A tyrosine, ring-shaped and tipped with a hydroxyl, stands beside a leucine on one strand of our target, a bacterial toxin of the RelE/ParE family from a type II toxin-antitoxin system. The binder is a nanobody, numbered sequentially along its chain, and every mutation is made in it. The structures and binding outcomes here are predictions, with no experimental measurements behind them.

Target sequence: MKYQVILSKAIRRHLNRLPGNVRNIARQQIISLSEQPRPGNAKELEGHPEHYRMWIMGKFRLVWYISEDEQSVDILYVGPKSPELYAYLGLSRTESDSR

Starting nanobody: DVQLQESGGGSVQAGGSLTLSCTASGLNIRIHDLGWYRQAPGKERELIATITSRGTADYKDSVQGRFIITRDNTGDNTKSTVTLQMNRLKPEDTAVYYCNTLLLPLLGGTWGQGTRVTVSS

The two are predicted to dock like this:
Amino acid sequence: MKYQVILSKAIRRHLNRLPGNVRNIARQQIISLSEQPRPGNAKELEGHPEHYRMWIMGKFRLVWYISEDEQSVDILYVGPKSPELYAYLGLSRTESDSR
Amino acid sequence: DVQLQESGGGSVQAGGSLTLSCTASGLNIRIHDLGWYRQAPGKERELIATITSRGTADYKDSVQGRFIITRDNTGDNTKSTVTLQMNRLKPEDTAVYYCNTLLLPLLGGTWGQGTRVTVSS
Repeated sequence: MKYQVILSKAIRRHLNRLPGNVRNIARQQIISLSEQPRPGNAKELEGHPEHYRMWIMGKFRLVWYISEDEQSVDILYVGPKSPELYAYLGLSRTESDSR
Repeated sequence: DVQLQESGGGSVQAGGSLTLSCTASGLNIRIHDLGWYRQAPGKERELIATITSRGTADYKDSVQGRFIITRDNTGDNTKSTVTLQMNRLKPEDTAVYYCNTLLLPLLGGTWGQGTRVTVSS
């Protein structure tokens, strides 16, 4: 099955600003989501149905949304991990986890 | 490509109410988690209310019980709105209010002009 992968202009710009090796891996992962939108290393965000994340080279994160009705994958974030991103993830499901 | 437009601000006396609205273009707003932020004079912009794409709201303690965030996905994207109902306003709520997604600002995203709220005692 093939999903349409959607990247906004803002996401494309930030993808292009990543370090070269991270950028290349991120592009390959994003292309691969069109064929397999839930790869084995993906995790669904608790409290955010159909939202998924994966790690890229340990310090970077890719976040996307899957619409089965539209057969699409929307890229919502590609960038470094940060305290603000962890706060976002914690607000959605890990608020009780003090680690 | 992403444009945010806030409205509904104004001047009100303490104890009063205001309703803020937000529209966005350049993204599929229905799948995004959205939030209201505010920036008081001389202070950093702070996140005060969030609403998930499925409609679950969360609030900073300073506004819990007084502010209500809602979203309306029944119109098209140009009419799709996020709304902040502000009740029992206090002088410390005086700020410029902004809406945005939760993730794009982390990448140095675009902000609207905001809408000014002034609460006098």

The starting design is our first running best. It has no reliably modelled placement on the target, so its residues have no contacts we can trust.

Can we order L to Y at position 104 with L to V at position 107 without worrying about binding? Both leucines lie in CDR3, the third binding loop. No, predicted binding drops. A larger aromatic side chain paired with a smaller branched one leaves the placement uncertain, and we keep the starting design.

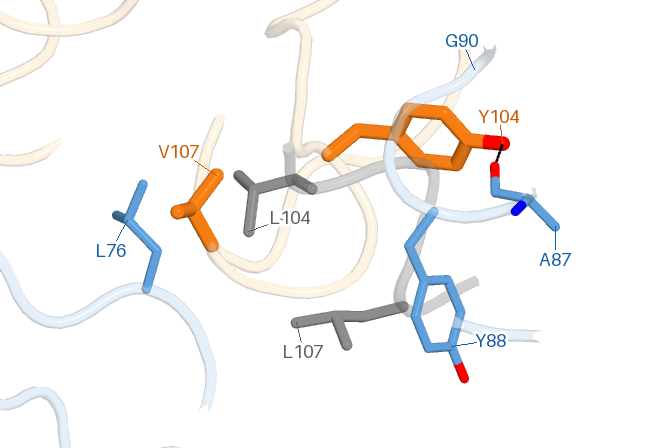
Y104 and V107 with target L76, A87 and Y88, the old binder overlaid; in close-ups, old side chains are gray, new ones orange and target residues blue. Dashes in these pictures mark polar contacts in a single prediction; only those that persist from model to model count as bonds in the text.

In short, what is the expected effect of L to I at position 104 with L to R at position 107? The pair is expected to diminish binding. One mutation reshapes a greasy side chain and the other adds positive charge, but there is no dependable pose to explain the result.

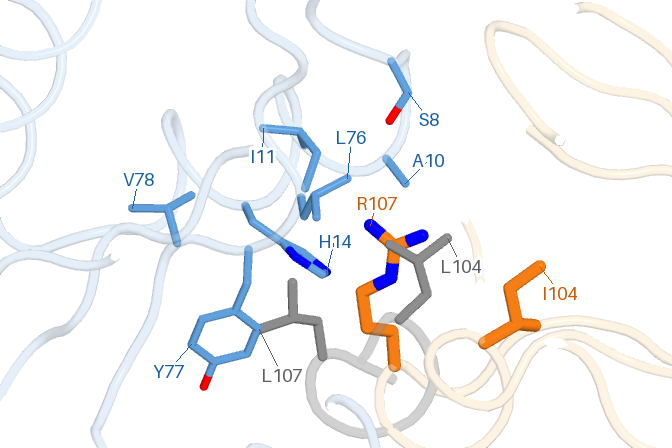
L to I at position 104 and L to R at position 107, with target I11, H14 and Y77.

Is L to I at position 104 with L to F at position 106, another CDR3 leucine, an improvement over the running best? No, it is a predicted step backward. The loop stays hydrophobic and gains a ring, yet still finds no convincing place on the target.

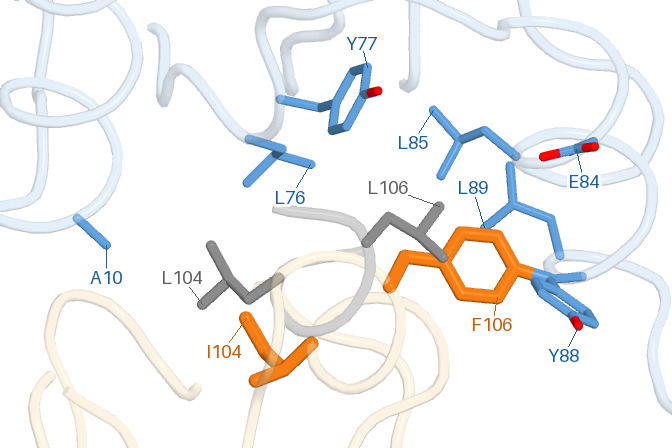
L to I at position 104 and L to F at position 106, with target Y77, L85 and Y88.

Does L to F at position 102 with L to V at position 104 help or hurt? By prediction, it hurts. Moving bulk from one CDR3 position to another leaves the complex unresolved, so contacts offer no explanation.

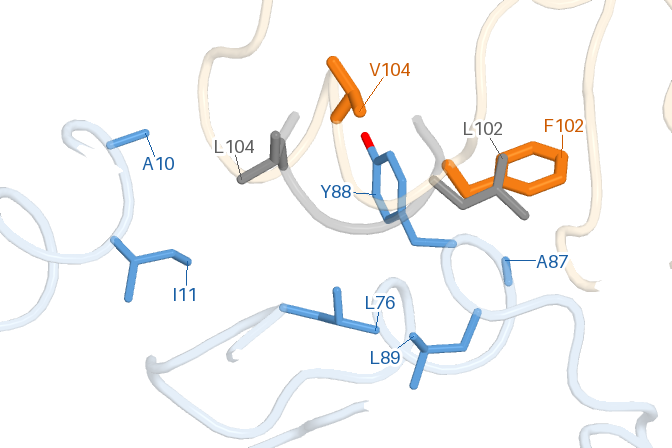
L to F at position 102 and L to V at position 104, with target I11, L76 and Y88.

Would D to Y at position 33, in CDR1, with L to T at position 104 compromise the binder's hold? Yes, the predicted hold weakens. This round trades an acid for a ring and makes CDR3 more polar, again without a trustworthy pose.

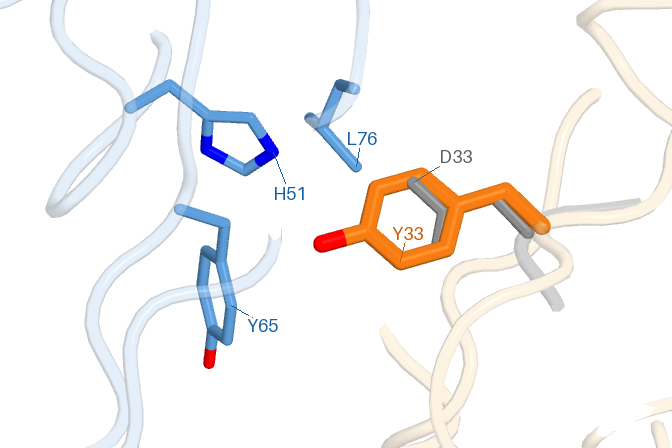
D to Y at position 33, the old binder overlaid, with target H51, Y65 and L76.

What happens to binding with I to R at position 31, in CDR1, and L to T at position 107? Predicted binding deteriorates. Both mutations give up hydrophobic surface, though with the placement uncertain we cannot say whether that is the cause. The starting design remains the running best.

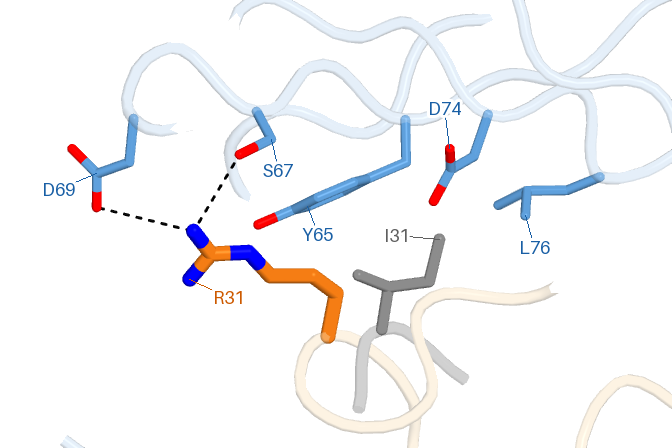
I to R at position 31, with target Y65, D69, D74 and L76.

Is it safe to order R to T at position 54, in CDR2, with P to A at position 105, in CDR3? Neither old residue has an established partner. Yes, predicted binding improves greatly, and both mutations are carried forward. A credible pose appears, in which T54 just brushes target G47 and P49 and A105 makes no lasting contact.

So little direct contact suggests an indirect benefit. Threonine may fit where a long, charged arginine does not, or removing proline's backbone restriction may let CDR3 lay its leucines against the target. Because the mutations arrive together, neither can take the credit.

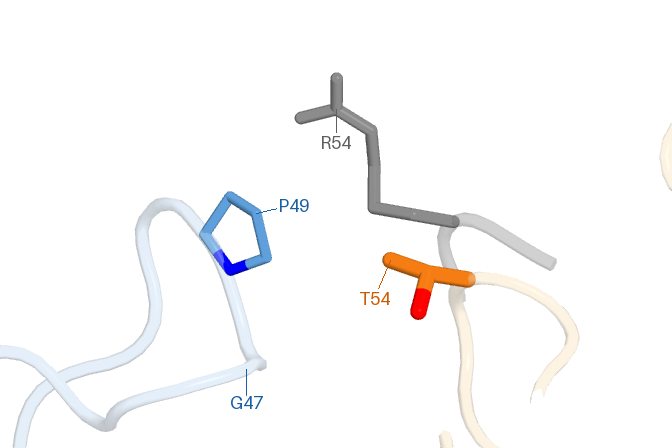
R to T at position 54, with target G47 and P49.

What should we expect from L to F at both positions 106 and 107? In the running best, L106 rests against target Y77, E84 and L85, and L107 against target H14 and Y77. The pair is expected to diminish binding sharply. The pose becomes unreliable, perhaps because adjacent rigid rings cannot both settle around target Y77.

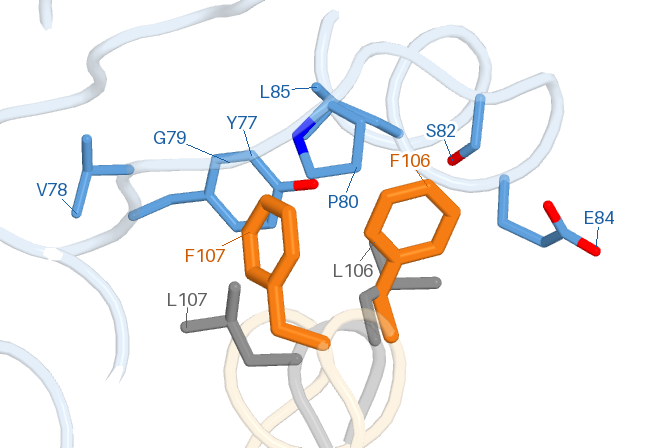
L to F at positions 106 and 107, overlaid on the earlier pose, with target Y77, E84 and L85.

Does D to P at position 33 with G to K at position 108 improve on the running best? D33 hydrogen-bonds to target H48 and packs against it and Y88, while the backbone of G108, in CDR3, hydrogen-bonds to target H14. No, the prediction is a step backward.

K108 keeps the backbone bond, which needs no particular side chain. P33 still touches target H48, now joined by binder T52, but loses the hydrogen bond and the contact with target Y88. Proline has no polar side chain to replace aspartate's, a plausible cost, although the lysine may also contribute.

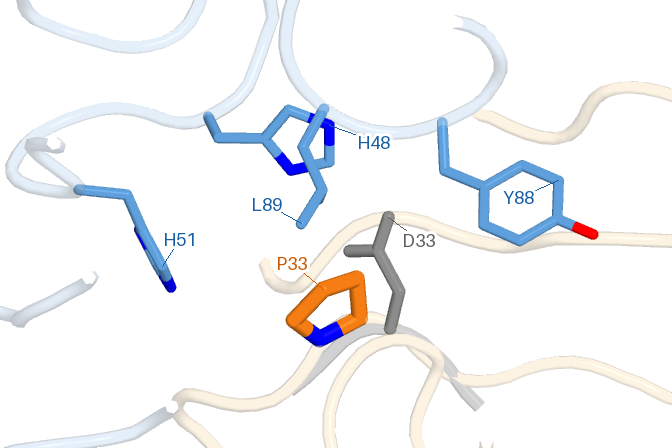
D to P at position 33, with target H48, H51 and Y88.

Does L to F at position 106 with T to S at position 110 help or hurt? L106 lies on target Y77, E84 and L85, while T110 only grazes target A10 and R13. It hurts badly in the prediction, and no clear pose survives. Serine removes just a methyl group at a marginal contact, so the new ring is the likelier suspect, but this round does not separate them.

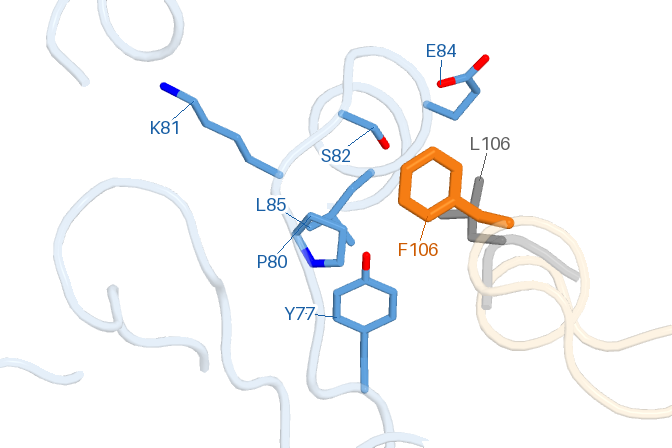
L to F at position 106, overlaid on the earlier pose, with target Y77, E84 and L85.

Would I to H at position 31 with G to S at position 108 loosen the hold? I31 packs against target Y65 and D74 and makes a backbone hydrogen bond to target H51; the G108 backbone bonds to target H14. Yes, the hold is predicted to weaken.

Both backbone bonds persist, and H31 still meets target Y65 but leaves D74. Binder R30 gains a salt bridge with target E70, binder H32 packs on target L76, and binder D33 hydrogen-bonds to target Y88. Meanwhile binder D1 loses its packing on target K9 and its bond to the A10 backbone. The nanobody seems to shift, gaining less at one edge than it gives up elsewhere.

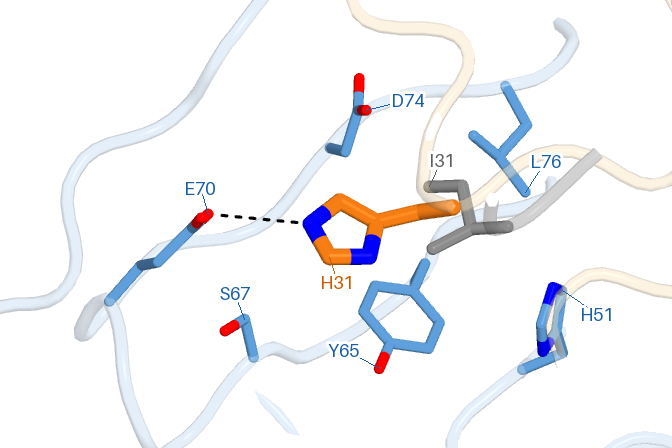
I to H at position 31, with target H51, Y65, E70 and D74.

How does binding respond to I to Y at position 31 with H to W at position 32? I31 sits against target H51, Y65 and D74, and H32 lightly touches target L76. Predicted binding deteriorates steeply, and the placement is no longer dependable. Enlarging both neighbours may crowd CDR1 against the target's strands.

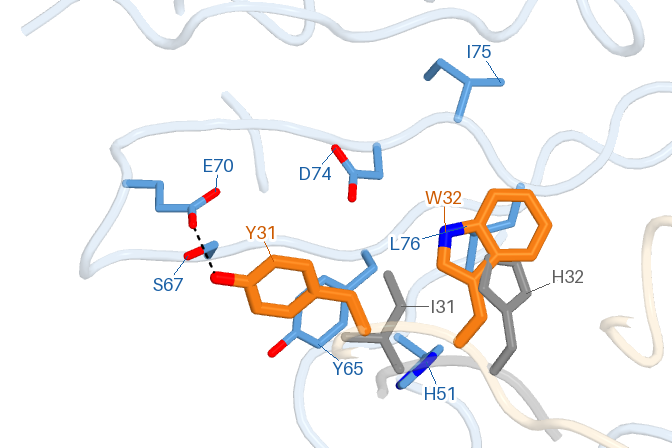
I to Y at position 31 and H to W at position 32, with target H51, Y65 and L76.

Can we order T to R at position 54 with L to F at position 106 and expect to keep binding? T54 skims target G47 and P49, and L106 contacts target Y77, E84 and L85. No, predicted binding falls a long way and the pose dissolves. It is tempting to blame the restored arginine, but F106 also appears in earlier setbacks, so the value of T54 remains unproven.

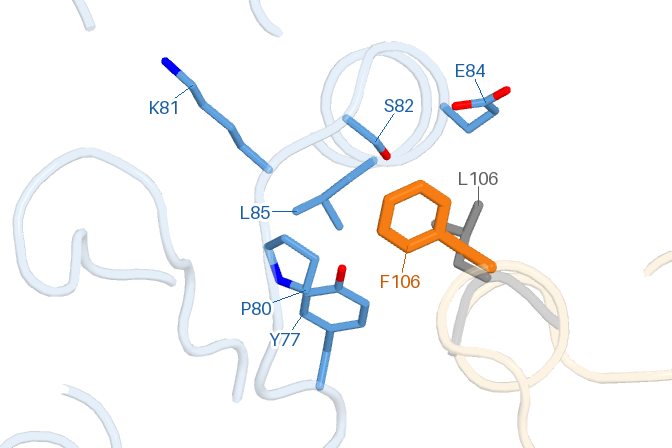
L to F at position 106, overlaid on the earlier pose, with target Y77, S82 and L85.

Briefly, what is the expected effect of L to M at position 106 with T to R at position 110? L106 covers target Y77, E84 and L85; T110 sits at the fringe of target A10 and R13. Binding is expected to diminish greatly, with no settled pose. Arginine could be repelled by target R13, and flexible methionine may fill leucine's place less well.

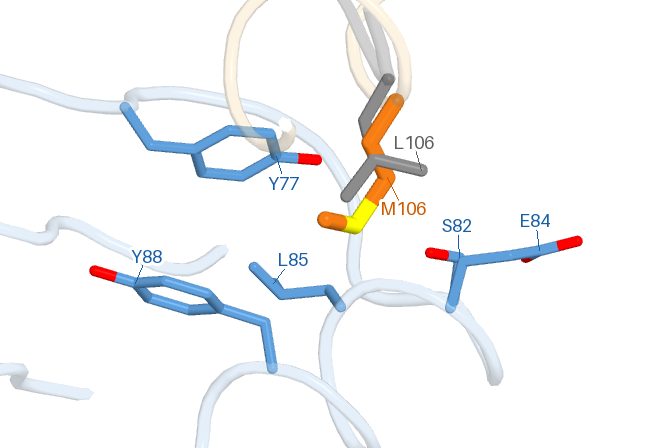
L to M at position 106, overlaid on the earlier pose, with target Y77, L85 and Y88.

Is L to S at position 103 with L to R at position 107 an advance on the running best? L103, in CDR3, nestles against target L76, Y77 and Y88, and L107 against target H14 and Y77. No, it is predicted to be a large step backward. The pose is lost, probably because a small hydroxyl and a charged chain are poor substitutes for leucines covering a largely hydrophobic patch.

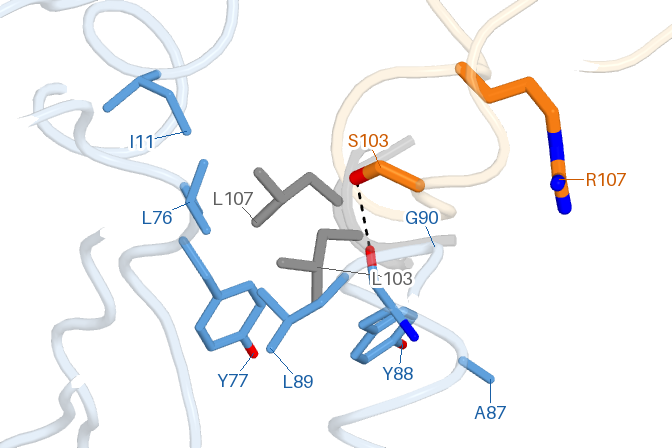
L to S at position 103 and L to R at position 107, with target L76, Y77 and Y88.

Does L to Y at position 103 with L to F at position 106 help or hurt? L103 touches target L76, Y77 and Y88, and L106 touches target Y77, E84 and L85. It helps, by prediction, and this variant becomes the running best.

Y103 keeps target L76 and Y77, leaves Y88, and reaches V63 and L85. F106 stays on target Y77 and L85 while letting go of E84, and binder I31 and H32 now pack against target L76. The rings seem to cover the hydrophobic surface more fully. F106 accompanies losses in every earlier pairing, so Y103 may make room for it or outweigh its cost; neither is tested alone.

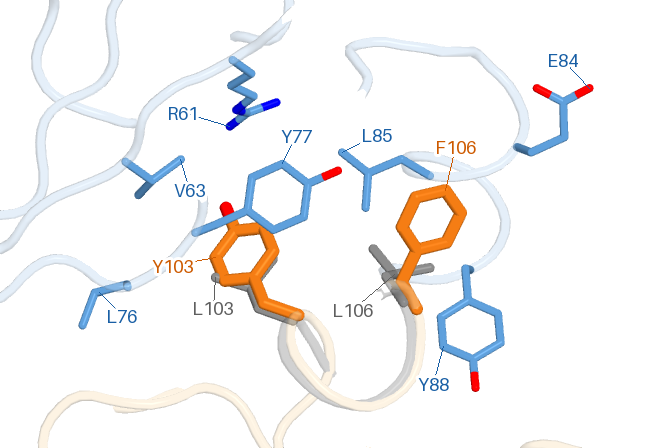
L to Y at position 103 and L to F at position 106, with target V63, L76, Y77 and L85.

Would Y to K at position 103 with F to Y at position 106 compromise the hold? Y103 spans target V63, L76, Y77 and L85, sharing Y77 and L85 with F106. Yes, severely, according to the prediction, which no longer places the binder with confidence. Lysine's charge and the added hydroxyl may both be costly to bury against these nonpolar surfaces.

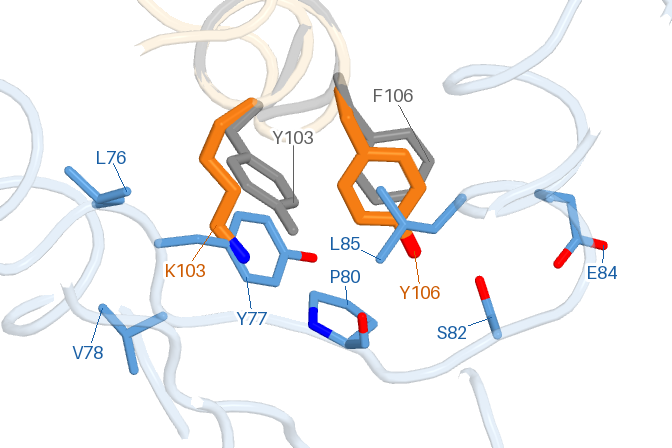
Y to K at position 103 and F to Y at position 106, overlaid on the earlier pose, with target L76, Y77 and L85.

What becomes of binding with Y to W at position 103 and L to F at position 104? Y103 lies across target V63, L76, Y77 and L85, while L104 leans on target I11. Predicted binding deteriorates greatly, leaving no reliable pose. Both replacements are hydrophobic but bigger, which suggests that one or both exceed the available room.

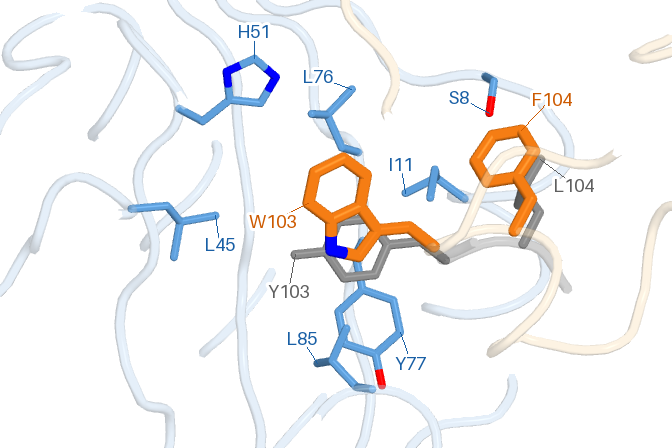
Y to W at position 103 and L to F at position 104, with target I11, L76, Y77 and L85.

The best design overall carries R to T at position 54, L to Y at position 103, P to A at position 105 and L to F at position 106. Its predicted binding is far better than the start's, though the modelled interface is only moderately certain.

Final nanobody: DVQLQESGGGSVQAGGSLTLSCTASGLNIRIHDLGWYRQAPGKERELIATITSTGTADYKDSVQGRFIITRDNTGDNTKSTVTLQMNRLKPEDTAVYYCNTLYLAFLGGTWGQGTRVTVSS

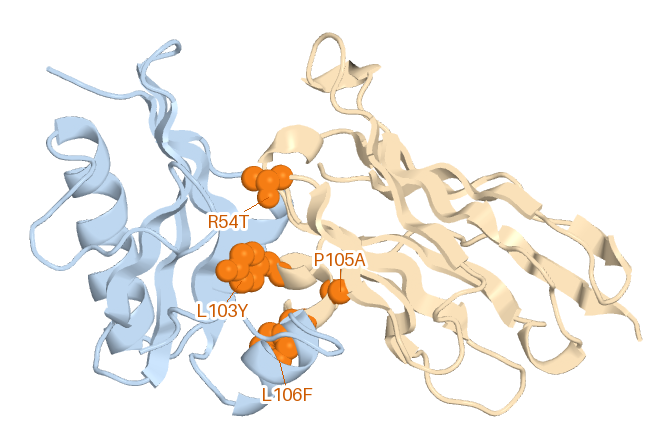
The whole final complex, with the target pale blue, the binder pale orange and side chains that differ from the start as orange spheres.

The predictions favor a hydrophobic CDR3 fitted around target Y77. Binder Y103 covers target V63, L76, Y77 and L85, and F106 is favored in its company. Leucines suit position 104, against target I11, and position 107, against target H14 and Y77. Keep T54 and A105 together, as their benefit seems indirect.

Around this core, the models favor compact, nonpolar I31 against target Y65, D74 and L76, with its backbone bonded to target H51. Binder H32 also meets target L76, and binder L47 and T50 pack on target L91. Polar groups secure the rim: binder D33 hydrogen-bonds to target H48, D58 to target S92, T110 to target R13 and the G108 backbone to target H14, while binder D1 forms a salt bridge with target R13.

The predictions argue against charged or small polar residues in the hydrophobic core, proline at position 33, arginine at position 110, and extra bulk at positions 31 and 32 or beyond tyrosine and leucine at positions 103 and 104. Every round changes a pair of residues, so treat each single-position preference as an inference.